Mutating a nanobody against BamD

The target is outer membrane protein assembly factor BamD from Cytophagales, possibly a single domain of it: MMALFISSCSNFKKIEKNEDWRVKYEAALNYYNKKDYYRAAILFEQIRPIVRGLPEGEKVEFYLAYCQYNERTYLLASNQFRVL

The starting binder is a nanobody (VHH), numbered sequentially rather than by an antibody scheme: QVQLVESGGGVVQPGRSLRLSCAASGSTSRIQIMGWYRQAPGKQRELVASIYIKSGSTNYADSVKGRFTISRDNSKNTMYLQMNSLKPEDTAVYYCYALSFPDPDDPDPLLDDYWGQGTQVTVSS

Co-folded model of the target and the binder:
């Protein structure tokens, strides 16, 4: 459990440091496909200004919006459990 | 499956106008954005104009604002690009583009994009 979590965080940090927006975009799509909207959103935000005016830019806007929507819905559900 | 067919390209003098058309067919109900991209020789393909299908909101490249207008005819699934005050810098192949939600039964949640074959626009004196 702990080793798997630590390894996942380390791999994400390596992707964040990569300056190639294409590597970040592909990783963001993979996180998105796995429903890891938190990590996907971080990477999409980083590449957003770089891909503006490209076809990937249109996709990033939709993916990022969906990630943010899901993050907001998750936070609301979490608050409901706290009140109980 | 979406098919996109462009028309209306040609050779014109600077200052003249052209109107491009893009007819969409197939599974068009999930299309969210339609738009035009262009590619000049030796350059990257770039956004010219796009329109959000539901809201009708438009987006334009700075280089074409005030000169180009994107529009749709919902009854014919046809998108248009009105290009006024054309300049030599507008010379490019223009591509119709559509972005669609995936089939709800598809396990892959990624958006689908579709491209037309391209139509040449040449602006020269």
């Amino acid at each position: 459990m702990m080793a798997l979590f630590i390894s996942s965080c380390s791999n994400f940090k390596k992707i964040e440091k990569n300056e190639d927006w294409r590597v970040k975009y592909e990783a963001a799509l993979n996180y998105y496909n796995k429903k890891d909207y938190y990590r996907a959103a971080i990477l999409f935000e980083q590449i957003r200004p770089i891909v503006r005016g490209l076809p990937e830019g249109e996709k990033v806007e939709f993916y990022l919006a969906y990630c943010q929507y899901n993050e907001r819905t998750y936070l609301l559900a979490s608050n409901q459990f706290r009140v109980l | 499956q979406v098919q996109l067919v462009e028309s209306g390209g040609g050779v014109v003098q600077p200052g003249r106008s052209l109107r491009l058309s893009c007819a969409a067919s197939g599974s068009t109900s999930r299309i969210q954005i339609m738009g035009w991209y262009r590619q000049a020789p030796g350059k990257q393909r770039e956004l010219v104009a796009s329109i959000y299908i539901k809201s009708g909101s438009t987006n334009y490249a700075d280089s074409v604002k005030g000169r180009f207008t994107i529009s749709r005819d919902n009854s014919k699934n046809t998108m248009y690009l009105q290009m006024n005050s054309l300049k030599p810098e507008d010379t490019a192949v223009y591509y119709c583009y559509a972005l669609s939600f995936p089939d709800p039964d598809d396990p892959d949640p990624l958006l689908d994009d579709y491209w037309g074959q391209g139509t040449q626009v040449t602006v020269s004196s």

The target site is largely helical. It offers aromatic side chains (Y32, Y37, F62, Y63, Y66), charged ones (R22, K35, E56, E58, K59) and the stretch G53, L54, P55. All structures and binding effects here come from computation, not experiment. Each variant is built on and compared with the incumbent, the best design so far. The first incumbent is the starting binder, which has no reliable modelled position on the target.

Q: True or false: L111F, in CDR3, is predicted to make the nanobody a weaker binder.

A: True, it is predicted to be weaker, and the mutation is dropped. The binder docks convincingly with neither leucine nor the bulkier phenylalanine, so contacts cannot explain the loss.

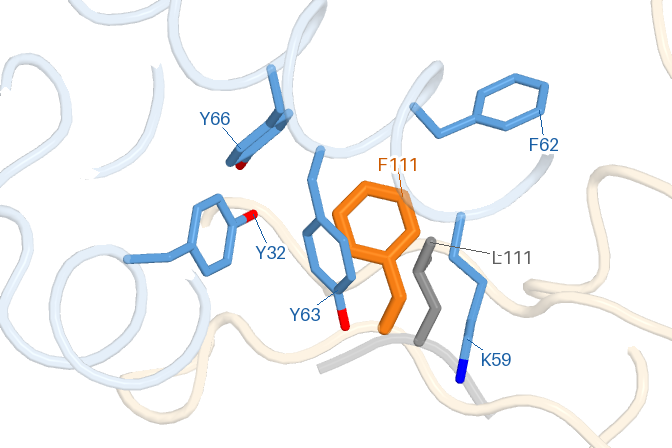
L111F near target Y32, K59, F62, Y63 and Y66, with the old side chain gray, the new one orange and target residues blue. The close-ups each come from a single predicted structure, whose polar contacts are dashed; the description keeps to bonds found in a majority of the models.

Q: Does D108T, in CDR3, leave predicted affinity intact?

A: Yes, it is about the same. Trading a negative charge for a small hydroxyl side chain leaves the binder's placement uncertain, and the incumbent stays.

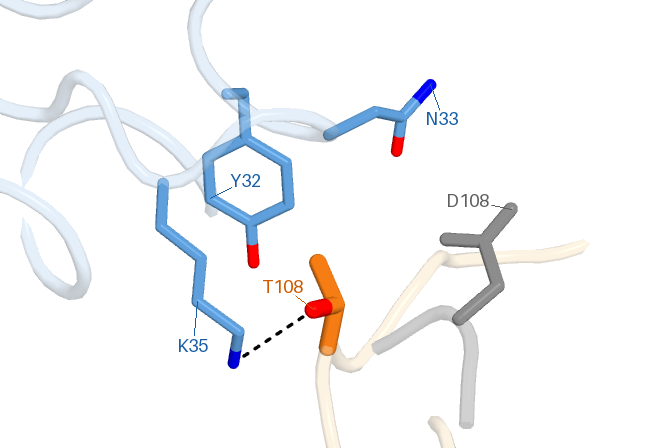
D108T near target Y32, N33 and K35, with the old binder laid onto the new pose.

Q: Which direction does predicted affinity move with L99R, in CDR3?

A: Downward, so leucine stays. Arginine puts a long, charged side chain in place of a hydrophobic one, but there is no trustworthy pose to show why that hurts.

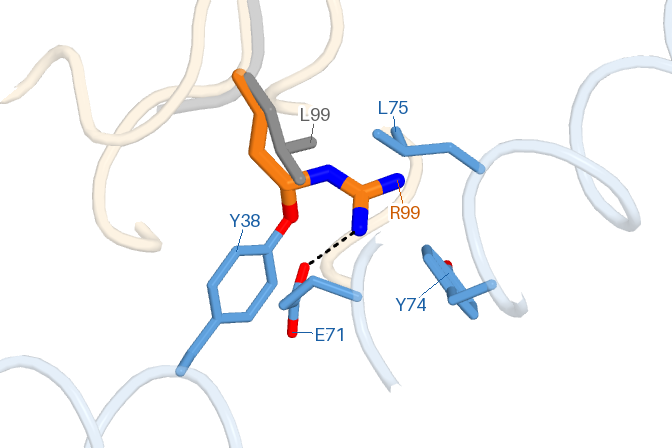
L99R near target Y38, E71, Y74 and L75, with the old binder laid onto the new pose.

Q: What does L99W do to modelled binding?

A: It weakens it and is discarded. Again there are no dependable contacts to read. Both replacements are larger than leucine, so position 99 may have limited room.

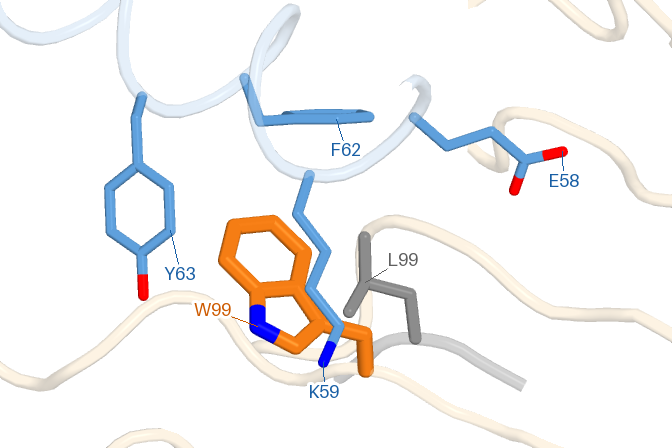
L99W near target E58, K59, F62 and Y63.

Q: True or false: P107D with D108P, in CDR3, weakens predicted binding.

A: False, it becomes far stronger, and this variant is the new incumbent. A credible pose now emerges. Binder D107 forms a salt bridge with target K35, while P108 nestles against target Y32, N33, K35 and Y37. Swapping the two residues plausibly brings the acid to the lysine and a rigid ring to the tyrosines, though neither mutation is tested alone.

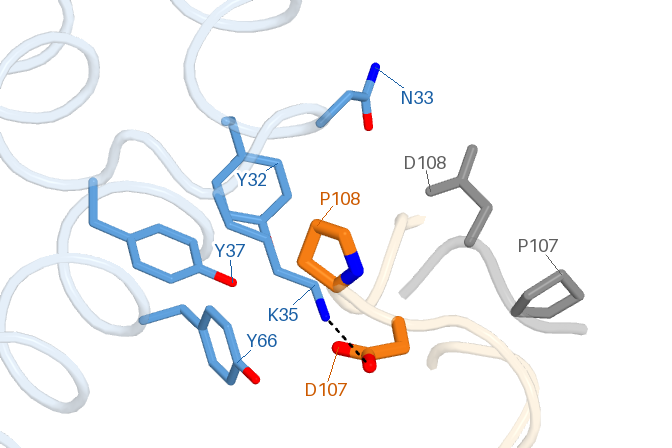
P107D and D108P near target Y32, N33, K35, Y37 and Y66, with the old binder laid onto the new pose.

Q: Does predicted affinity survive Y52D in CDR2 together with D113N in CDR3?

A: No, it drops, and neither is kept. Binder Y52 hydrogen-bonds to target E58, whereas D52 has no lasting contact and may be repelled by that acid. Binder D113 lies against target K59 in a salt bridge, which N113 reduces to a hydrogen bond. Either change could be responsible.

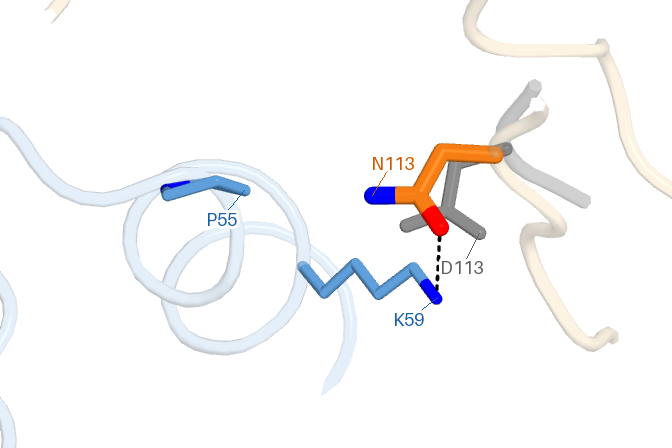
D113N near target P55 and K59.

Q: Which way does computed affinity go with D105N and D106A, in CDR3?

A: Upward, and both pass into the incumbent. Neither position touches the target steadily before or after, although binder Y97 gains a contact with target P55. Removing two negative charges from an acidic loop may ease repulsion within it, but the contacts give no direct explanation.

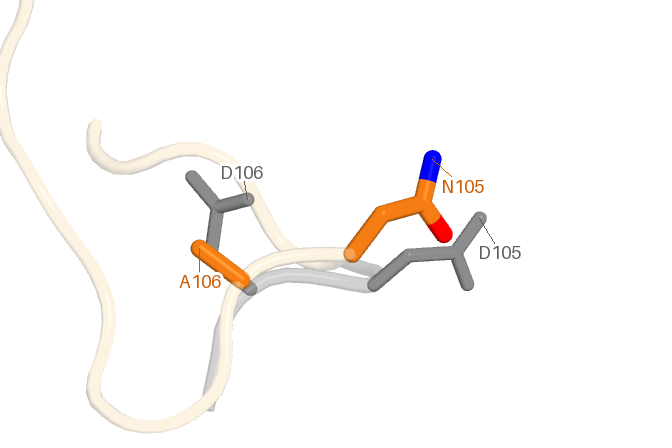
D105N and D106A, with no target residue close enough to be drawn.

Q: What do P109D and L111F, both in CDR3, do to predicted binding?

A: They weaken it greatly and are rejected. In the incumbent, P109 rests on target F62 and Y66, and its backbone hydrogen-bonds to target Y32. Binder L111 sits against target K59 and F62, with a backbone hydrogen bond to Y63. The variant has no reliable pose. A charge probably suits this aromatic patch poorly, but L111F is also unfavorable alone in the starting binder, so both are suspect.

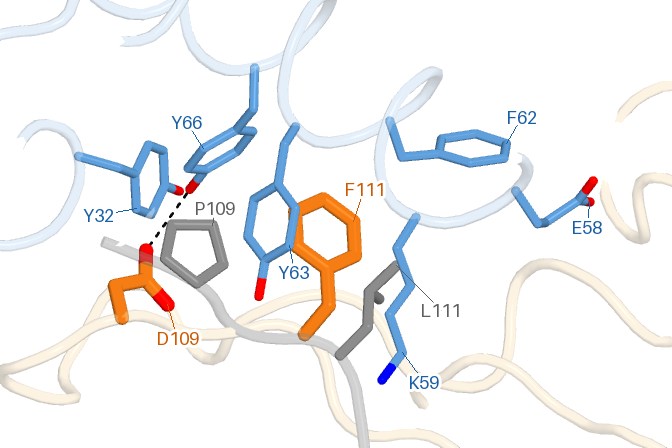
P109D and L111F near target Y32, E58, K59, F62, Y63 and Y66.

Q: True or false: Y97I with L110I, in CDR3, gives a weaker predicted binder.

A: True, and the incumbent stands. I97 loses the tyrosine's contact with target P55. L110 touches target Y32 and Y63, but I110, branching closer to the backbone, reaches only Y32. Elsewhere, binder I33 and Y52 let go of target E58, and P102 of target F62. New contacts from binder S50 and L99 to E58, and from binder Y37 to the target L54 backbone, apparently do not compensate.

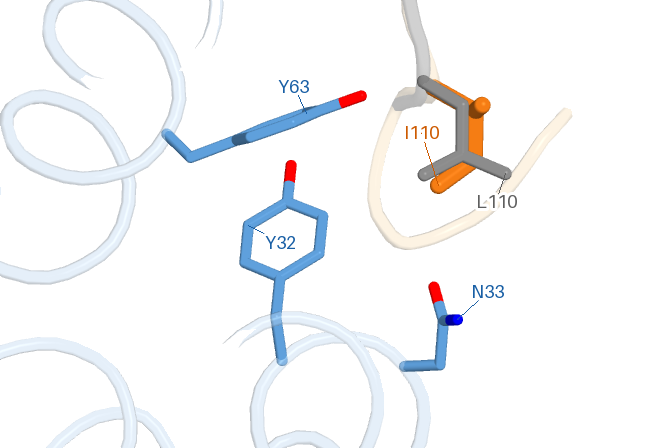
L110I near target Y32, N33 and Y63.

Q: Do Y97V and L111Y, in CDR3, leave modelled affinity intact?

A: No, it falls sharply, and both are dropped. The contacts of Y97 with target P55, and of L111 with target K59, F62 and Y63, give way to an uncertain placement. Valine may be too short and tyrosine too bulky, but their effects cannot be separated.

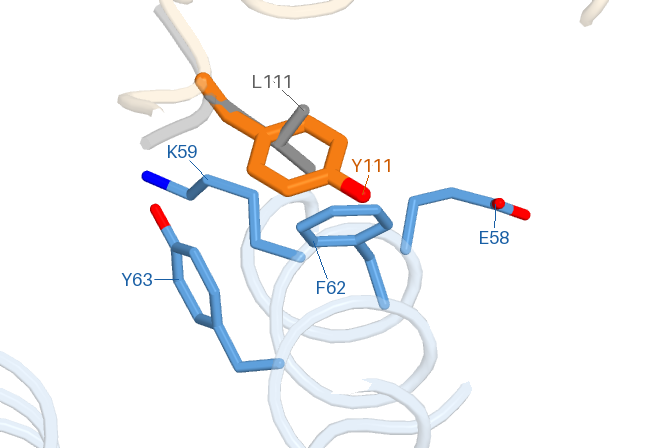
L111Y near target E58, K59, F62 and Y63, with the variant laid onto the earlier design's pose.

Q: Where does predicted affinity go with Y97F and D113A, in CDR3?

A: Steeply downward, so neither is kept. The binder no longer docks convincingly. Phenylalanine retains the ring that meets target P55 but lacks the hydroxyl, and alanine cannot form the salt bridge with target K59. Losing that charge pair is a plausible cause, though Y97F may contribute.

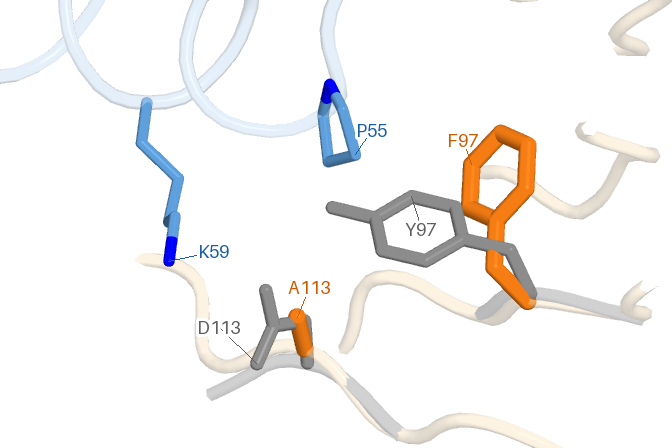
Y97F and D113A near target P55 and K59, with the variant laid onto the earlier design's pose.

Q: What does D113E, in CDR3, do to computed binding?

A: It weakens it, and aspartate stays. Glutamate keeps the salt bridge to target K59 and also lies against that lysine. However, binder Y37, L47 and W115 lose contacts with target L54, G53 and P55 respectively, while binder Y37 picks up target E56 and Q44 picks up target R22. The extra methylene may shift how the binder sits, suggesting that length matters as well as charge.

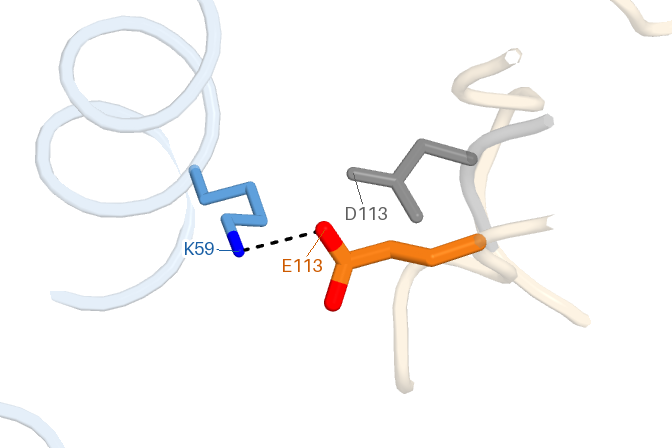
D113E near target K59.

Q: True or false: Y52R, in CDR2, is predicted to weaken binding.

A: False, predicted binding strengthens, and this variant becomes the incumbent. The hydrogen bond to target E58 becomes a salt bridge, and that charge pairing likely drives the gain. Binder Q32 and I33 also gain contacts with target E58 and P55 respectively. Binder Y37 trades target L54 and P55 for a hydrogen bond to E56, and L47 loses its backbone bond to target G53.

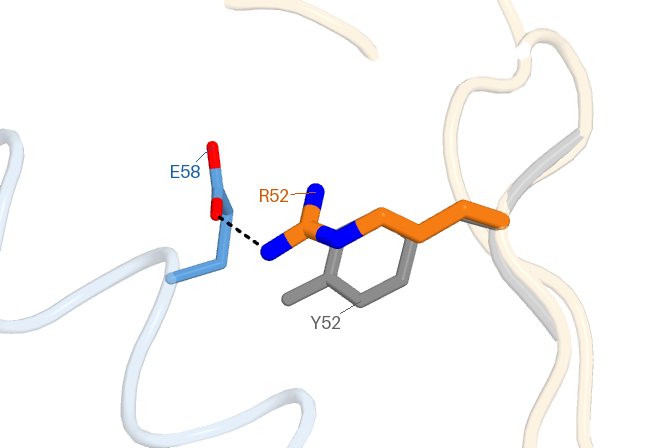
Y52R near target E58, with the old binder laid onto the new pose.

Q: Does F101L, in CDR3, leave expected affinity intact?

A: Yes, it barely shifts, and the incumbent keeps F101. Neither side chain has a persistent target contact, which probably explains the tolerance.

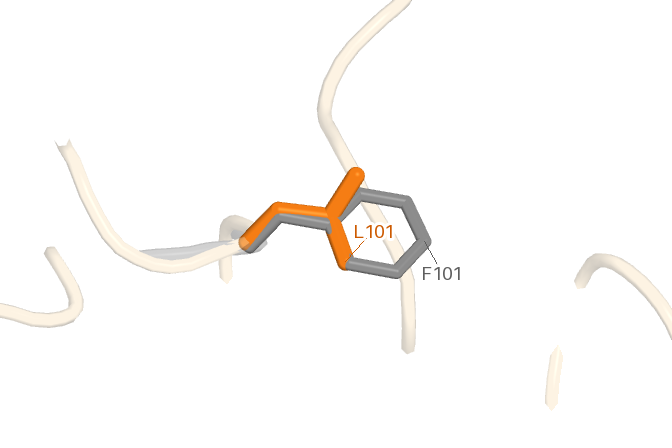
F101L, with no target residue close enough to be drawn.

Q: Which direction does predicted affinity move with R52S and N59D, in CDR2?

A: Downward, and both are discarded. Serine gives up the salt bridge to target E58, and D59 lacks the hydrogen bond that binder N59 makes to the target G53 backbone. The contacts of binder Q32, I33 and Y37 gained with Y52R vanish, while some older ones around target G53 and P55 return. Both mutations remove a polar link, so neither can be singled out.

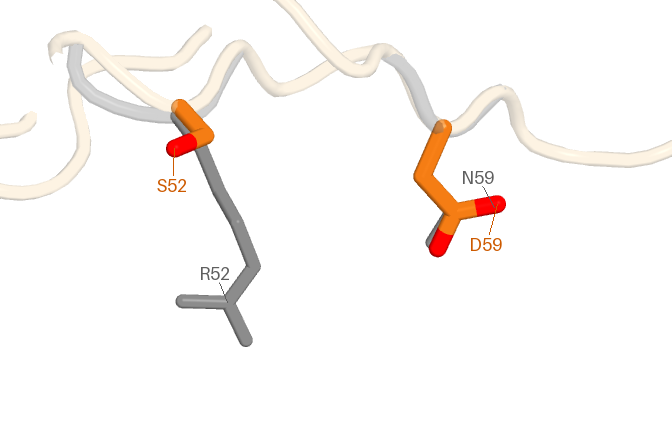
R52S and N59D, with the old binder laid onto the new pose and no target residue close enough to be drawn.

Q: What do S50G in CDR2 and P109R in CDR3 do to modelled binding?

A: They weaken it severely and are rejected. No credible pose remains. Binder S50 only grazes target P55, whereas P109 engages target Y32, F62 and Y66. Losing proline is therefore the likelier cause, although glycine could also loosen CDR2.

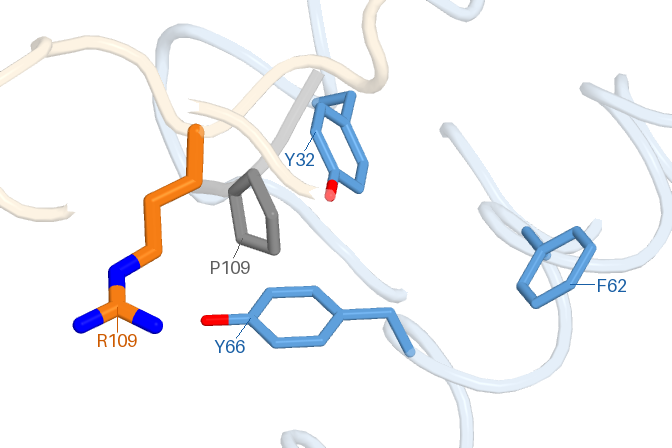
P109R near target Y32, F62 and Y66.

The best design overall carries Y52R, D105N, D106A, P107D and D108P. It is predicted to bind far better than the start, with moderate confidence in its interface: QVQLVESGGGVVQPGRSLRLSCAASGSTSRIQIMGWYRQAPGKQRELVASIRIKSGSTNYADSVKGRFTISRDNSKNTMYLQMNSLKPEDTAVYYCYALSFPDPNADPPLLDDYWGQGTQVTVSS

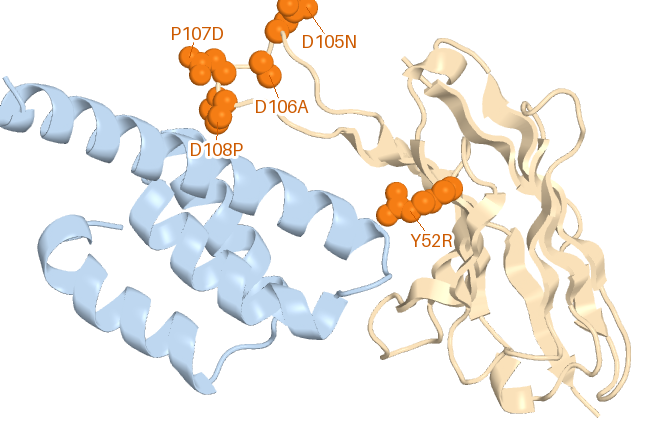
The whole final complex, with the target pale blue, the binder pale orange and side chains that differ from the start as orange spheres.

The predictions favor a CDR3 that lays compact, nonpolar side chains, P108, P109, L110 and L111, across target Y32, F62, Y63 and Y66. They also favor three charge pairs: binder D107 with target K35, the short acid D113 with target K59, and R52 with target E58. Around these, binder I33, L47 and Y97 cover target P55, L99 meets target E58 and K59, and N59 bonds to the target G53 backbone. Away from the interface, neutral residues at 105 and 106 are preferred as a pair, and 101 tolerates leucine.

The predictions argue against larger residues at binder 99, aromatics at 111, a charge in place of P109, isoleucine at 110, replacing Y97, small or acidic residues at 52, an acid at 59, and lengthening or neutralizing D113. Many of these warnings come from paired mutations, so they are less certain for any one position.